User: The target is an SPK domain-containing protein from Caenorhabditis elegans: MMLGHEHEQIVYDFDVLLTKAKKMSEQDPPDIVIFSNLIWGAAVVCLRKFFLDRLKLEISGQNAQEILMEIVVDSFTDDTGGHLHRAWTFANHCRKSAYTLGYINQLLRNEILQSVANMEAYMNAADSEKIKEKISTSGLQITYSKNIVKIGNYQFSFNKVAH

The starting design is a 66-residue minibinder: PRISKEAREALELELQFLESILRSFERFEARMRRKGGNGAFLVIIRKYIEFLKRMIERLKEILRRQ

In silico complex, binder last:
Amino acid sequence: MMLGHEHEQIVYDFDVLLTKAKKMSEQDPPDIVIFSNLIWGAAVVCLRKFFLDRLKLEISGQNAQEILMEIVVDSFTDDTGGHLHRAWTFANHCRKSAYTLGYINQLLRNEILQSVANMEAYMNAADSEKIKEKISTSGLQITYSKNIVKIGNYQFSFNKVAH
Amino acid sequence: PRISKEAREALELELQFLESILRSFERFEARMRRKGGNGAFLVIIRKYIEFLKRMIERLKEILRRQ
Repeated sequence: MMLGHEHEQIVYDFDVLLTKAKKMSEQDPPDIVIFSNLIWGAAVVCLRKFFLDRLKLEISGQNAQEILMEIVVDSFTDDTGGHLHRAWTFANHCRKSAYTLGYINQLLRNEILQSVANMEAYMNAADSEKIKEKISTSGLQITYSKNIVKIGNYQFSFNKVAH
Repeated sequence: PRISKEAREALELELQFLESILRSFERFEARMRRKGGNGAFLVIIRKYIEFLKRMIERLKEILRRQ
């Protein structure tokens, strides 16, 4: 085996994004714009990691994220889907309102943080085989052309990762 | 005592934010009901809808007192 250097890279992952979001919420005054963007970033990273790790699909585009999150939520038969939907709804509305909100009160910021913080556990509880089946039987068409996946009327780029 | 114009505007924007989230939850509940959705889903979603309604009502009350 050839000797190589281990390459250390700085990665903004789910935990880092949430730690930074909490810091923005706790400072005086809180930075609502940065908080909201960090919350959305954490939710997106969580979703993308799930699909990359479990299904070897790299997701791009907001519409793809919405469609695939709905499929993951609908895959649950217990209350986890409701909790995941709440987390995603909070994060998505943070994204939509990041630059128009002047204020989000501390109680609501804490609810958003807690909800999104649990998102990784909710996603990890998802049944990836059931999600594959829902995608394949949904009437959505997945087209492999130049690393592009089409779901409904939208196109998604992807890179297949070897097992 | 009366809150500033800026504070009132911020509270009104927060109310719009909450109402948008509530509409999203209500649409989701309706979709799940049409699909014959799991009862546990509906209980949890209903719990979240009630929480949001309580927060909205409290915020509306604060704005009315101004």

How does it sit on the target?

Expert: It lays two helices across a mostly helical surface. Along binder helix 1, F17, I21, F25 and F28 form a hydrophobic stripe, with E14 hydrogen bonding at one end and R31 and K35 making salt bridges at the other. Helix 2 adds F41, I44 and Y48, which cover the target from F76 to R86. This design is our initial baseline. Every structure and outcome here is computed, with nothing measured.

User: What happens with R to K at position 31 and Y to H at position 48?

Expert: This trial ranks far worse than the baseline. Binder R31 makes salt bridges with target E70 and D74, while binder Y48 hydrogen bonds to target H83 and lies against R86. The variant has no reliable placement, so its contacts are unknown. Lysine keeps the charge, but the shorter histidine may fall short of H83.

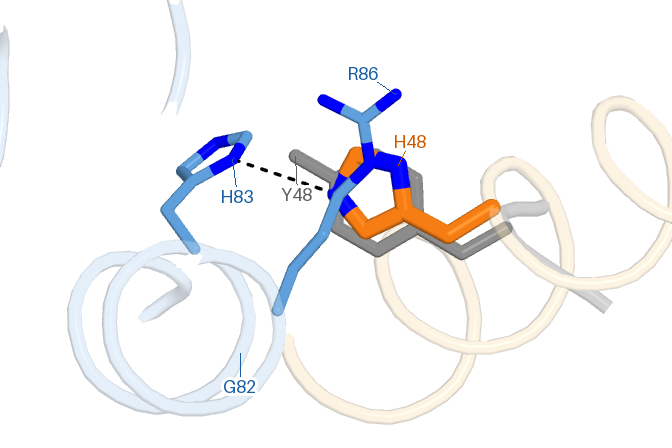
Y to H at position 48, with the old side chain gray, the new one orange, and target G82, H83 and R86 blue. The close-ups each come from a single predicted structure, whose polar contacts are dashed; the description keeps to bonds found in a majority of the models.

User: And L to N at position 18 with R to Q at position 31?

Expert: The pair is predicted to diminish binding sharply. Binder L18 rests on target L108, a greasy partner that probably suits asparagine poorly, and neutral glutamine cannot replace arginine's salt bridges. Either could matter, as the new pose is uncertain.

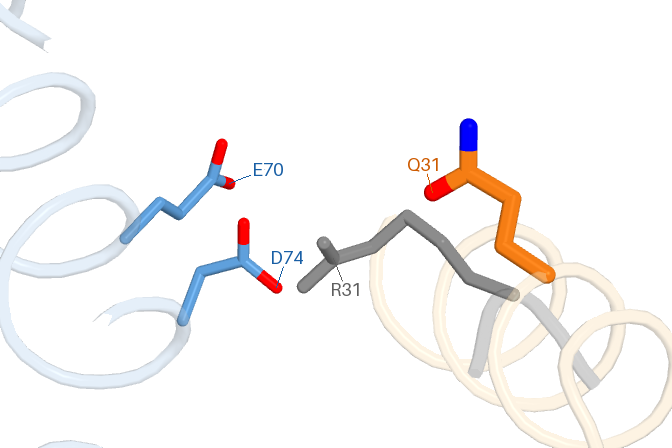
R to Q at position 31, beside target E70 and D74.

User: How about F to N at position 25 and I to V at position 45?

Expert: These are computed to be highly unfavorable. Binder F25 covers target H85, R86 and T89 at the middle of the interface, whereas I45 only grazes the target. No dependable pose emerges, but losing the central ring seems the larger cost.

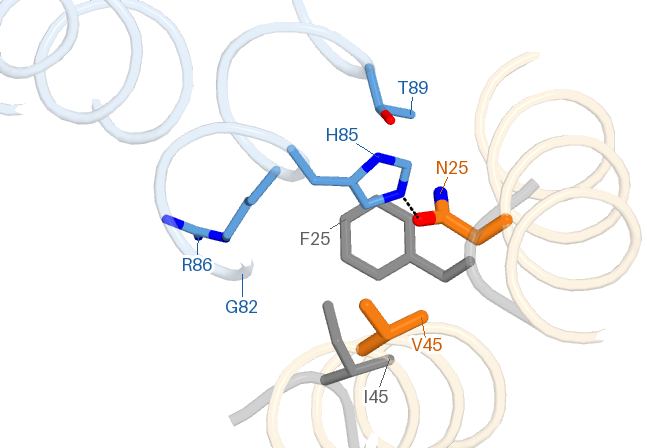
F to N at position 25 and I to V at position 45, with target G82, H85, R86 and T89.

User: What of L to E at position 13 with F to L at position 17?

Expert: That ranks worse. Binder L13 brushes target T100 and L101, while binder F17 nestles among target H93, C94, S97, L101 and L108. The new contacts are unresolved; leucine may underfill that site, and glutamate brings charge beside it.

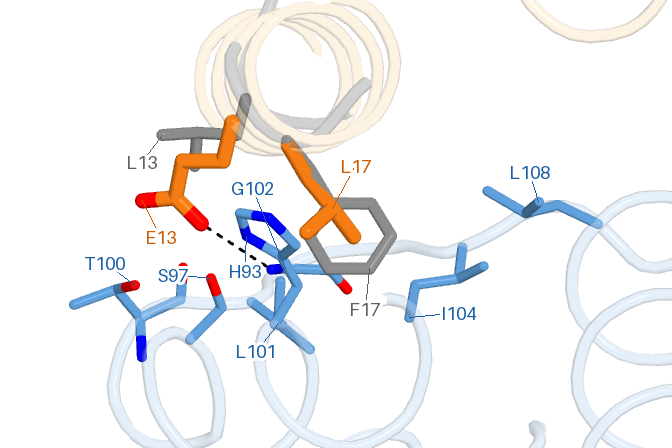
F to L at position 17 and L to E at position 13, near target H93, S97, L101 and L108.

User: Suppose we take I to L at position 44 and Y to H at position 48?

Expert: The combination is predicted to be harmful. Binder I44 fits against target D79, G82 and H83, one helical turn from binder Y48. Reshaping both may disturb their shared hold on H83, though the variant cannot be placed with confidence.

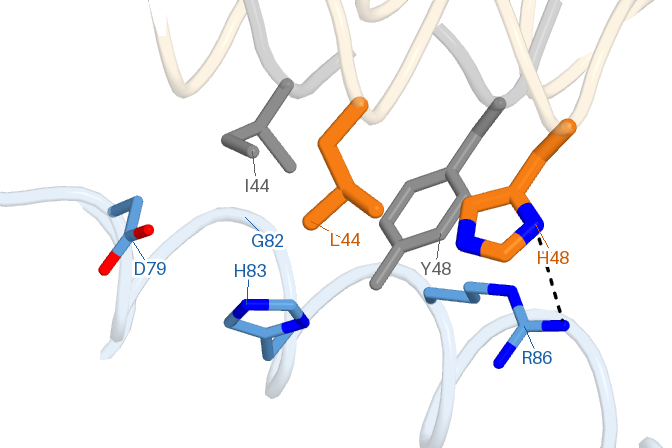
I to L at position 44 and Y to H at position 48, with target D79, G82, H83 and R86.

User: And K to E at position 35 with Y to H at position 48?

Expert: This is predicted to be very damaging. Binder K35 pairs with target D74, which glutamate would probably repel, and the tyrosine is missing again. Without a trustworthy pose or a single mutation, the effects cannot be separated.

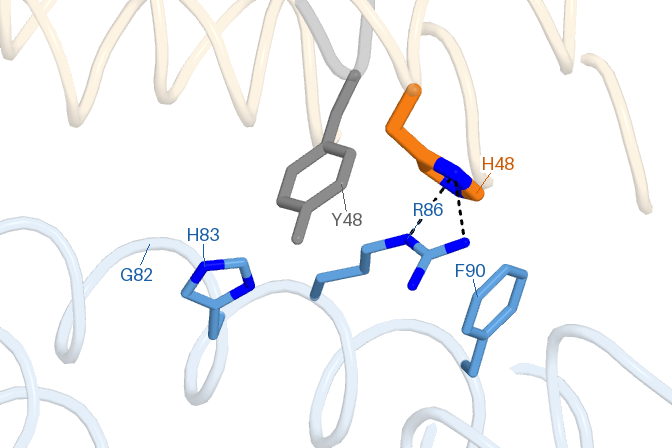
Y to H at position 48, near target H83, R86 and F90.

User: What do F to W at position 25 and F to Y at position 41 do?

Expert: Together they are computed to be unfavorable. Binder F41 sits against target F76, D78 and G81, where a loop enters a helix. Tyrosine adds a hydroxyl there, and tryptophan may be too bulky over target H85, R86 and T89. Where either ring settles is unclear.

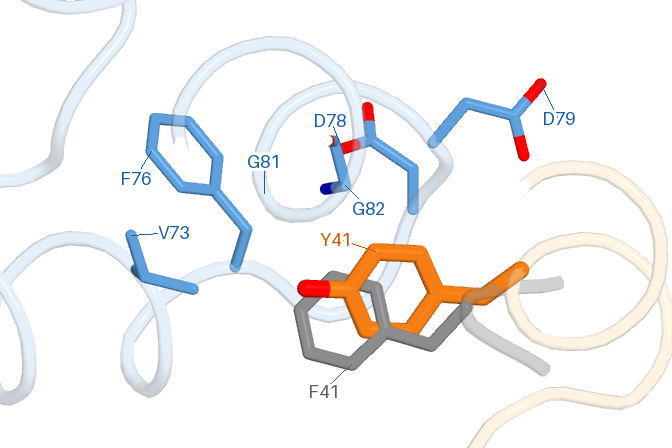
F to Y at position 41, among target V73, F76, D78 and G81.

User: What if F to Y at position 41 accompanies Y to H at position 48?

Expert: It ranks far worse, with no credible pose. Every trial containing binder H48 has lost ground, which suggests that tyrosine's contacts with target H83 and R86 matter, although that mutation has never appeared alone.

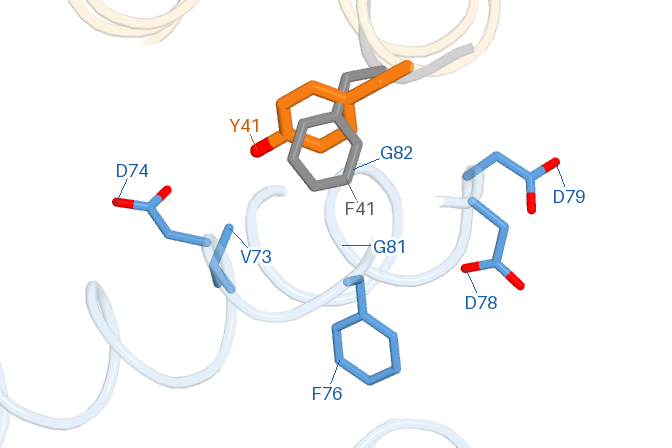
F to Y at position 41, laid onto the baseline's pose, with target D74, F76, D78 and G81.

User: How do F to L at position 28 and M to F at position 32 fare?

Expert: They are predicted to diminish binding. Binder F28 leans on target V73 and H85, while binder M32 hardly reaches target D74. A ring one turn along apparently fails to replace the one removed, but the resulting geometry is uncertain.

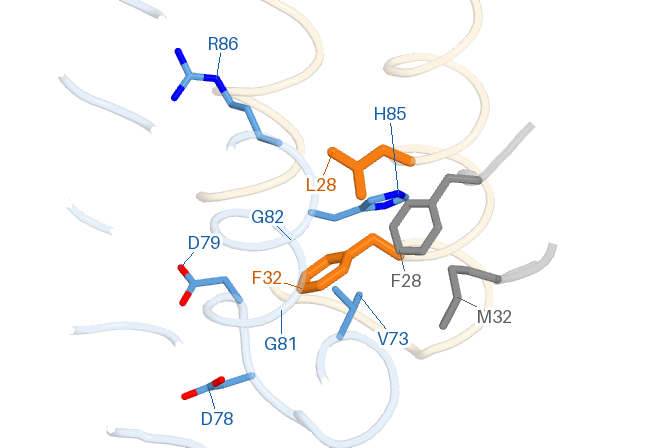
F to L at position 28 and M to F at position 32, near target V73, G81 and H85.

User: And A to S at position 10 with A to R at position 40?

Expert: This trial ranks worse. Both alanines lie at the rim, position 10 skimming target Y103 and position 40 skimming target D78 and D79. Arginine would seem to suit those acids, so the old contacts do not explain the result, and no new ones can be trusted.

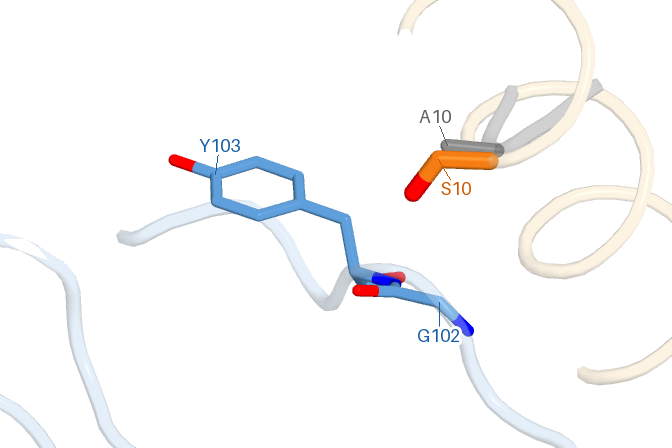
A to S at position 10, beside target G102 and Y103.

User: What about L to F at position 13 and I to K at position 44?

Expert: They are predicted to be very harmful, and the binder's placement becomes doubtful. Position 13 is peripheral, but binder I44 lies snugly over target G82. Burying a charge there may be costly, even with target D79 nearby.

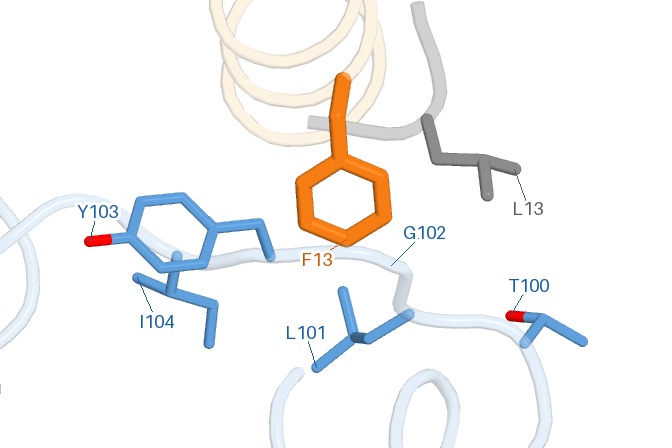
L to F at position 13, with target T100, L101, Y103 and I104.

User: And K to R at position 35 with I to V at position 44?

Expert: The pair is computed to be unfavorable. Arginine keeps the charge facing target D74, and valine is just one carbon smaller against target D79, G82 and H83. Exact shape may therefore matter, though no firm pose shows where.

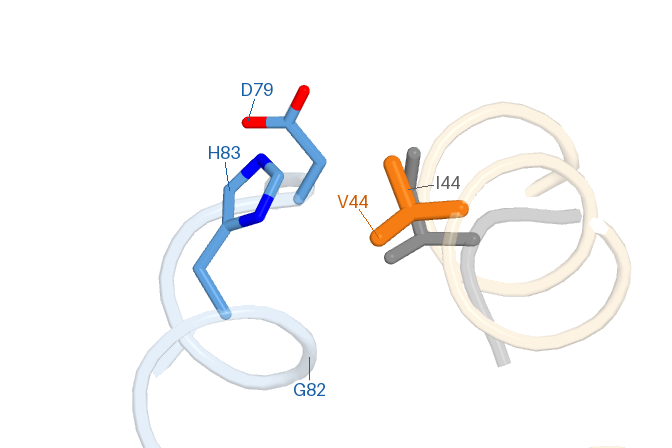
I to V at position 44, against target D79, G82 and H83.

User: What follows from F to R at position 17 and F to H at position 25?

Expert: The design ranks far worse. The ring beside target C94 and L108 gives way to a charged chain, and the one over target T89 becomes smaller and more polar. Lost hydrophobic packing is a plausible cause, but the new contacts are undetermined. The starting design remains the baseline.

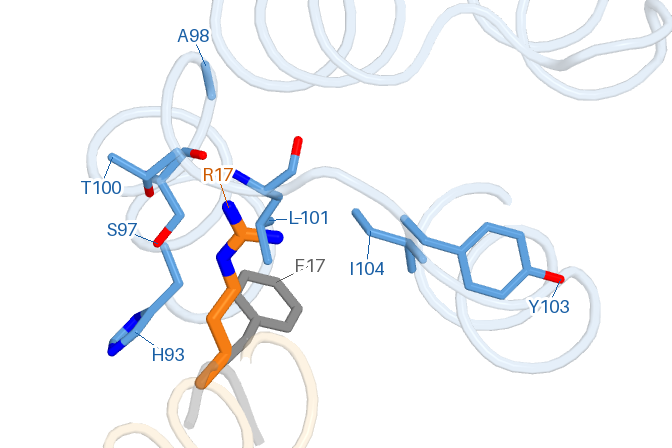
F to R at position 17, laid onto the baseline's pose, among target H93, S97, L101 and I104.

User: How about R to K at position 31 with F to Y at position 41?

Expert: This is predicted to boost binding greatly, and both mutations enter the baseline. Binder K31 keeps the salt bridge to target E70 but lets go of D74. Binder Y41 now hydrogen bonds to that aspartate, staying on target G81 and trading F76 and D78 for V73, D74 and D79. Elsewhere, binder S24 gains packing with target H93, and binder M32 with target E70 and D74. Binder S20 loses its backbone hydrogen bond to H93, and binder F51 leaves target E111.

Each mutation ranked worse in other company, so they may cooperate, with the shorter lysine freeing D74 for the hydroxyl. Their earlier partners could also have masked a benefit.

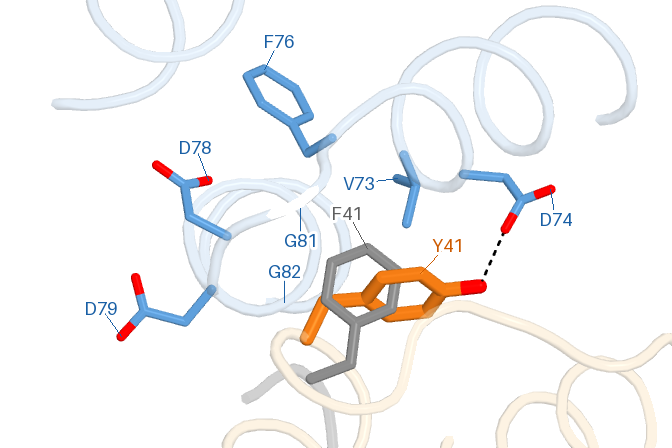
F to Y at position 41, with target V73, D74, D79 and G81.

User: What about E to L at position 14 with F to Y at position 28?

Expert: Against the new baseline, these are predicted to be very damaging. Binder E14 hydrogen bonds to target N105, which a leucine side chain cannot do, and an added hydroxyl may fit poorly by target V73 and H85. The pose is too uncertain to say more, and neither mutation is kept.

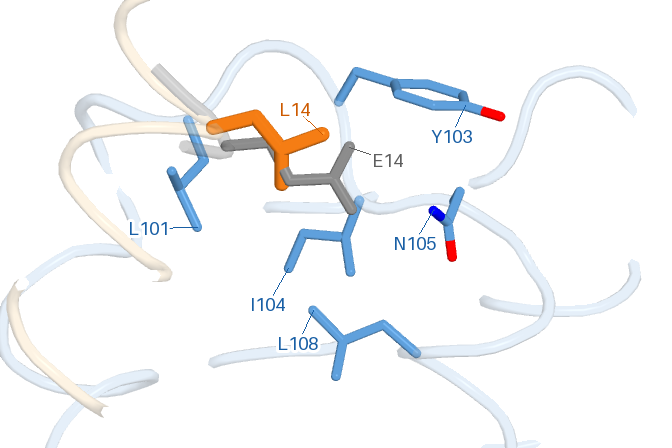
E to L at position 14, near target Y103, I104 and N105.

User: And A to D at position 10 with S to G at position 20?

Expert: They are predicted to be helpful, and both are carried forward. Binder D10 rests against target Y103, which alanine only skimmed. Binder G20 replaces serine's hydrogen bond to target H93 with one from its backbone. Binder E14 shifts from target I104 to Y103, losing its bond to the N105 backbone but keeping the one to the side chain. A closer fit along this loop may explain the gain, though neither mutation can be credited alone.

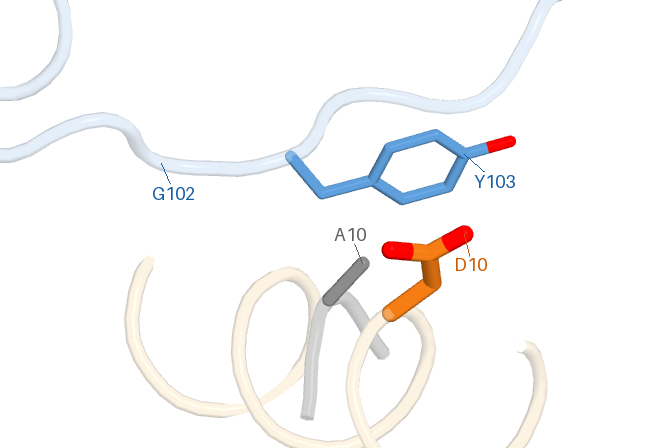
A to D at position 10, beside target G102 and Y103.

User: Which design comes out best overall?

Expert: The one with D10, G20, K31 and Y41, which ranks far better than the start and has a confidently predicted interface: PRISKEAREDLELELQFLEGILRSFERFEAKMRRKGGNGAYLVIIRKYIEFLKRMIERLKEILRRQ

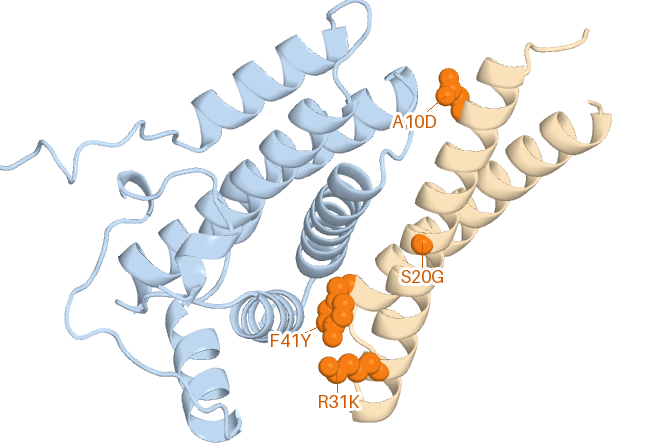
The final complex, with the target pale blue, the binder pale orange and side chains that differ from the start as orange spheres.

User: So what does this target want from a binder?

Expert: The predictions favor a hydrophobic core with specific polar contacts around it, though paired mutations make each position's role an inference. They favor phenylalanine at binder position 17, against target H93, C94 and L108, and at 25 and 28, around target H85. Binder L18, I21 and I44 supply aliphatic packing alongside.

Around that core, they favor binder E14 bonding to target N105, binder Y48 bonding to target H83, and binder K31 and Y41 together engaging target E70 and D74. Binder D10 and G20 jointly add a smaller predicted gain.

They argue against shrinking the core rings, putting charged or polar groups in the core, placing histidine at 48, or facing the target's acidic patch with another acid. Even conservative mutations need judging in combination, since the same one can appear in both a worse design and a better one.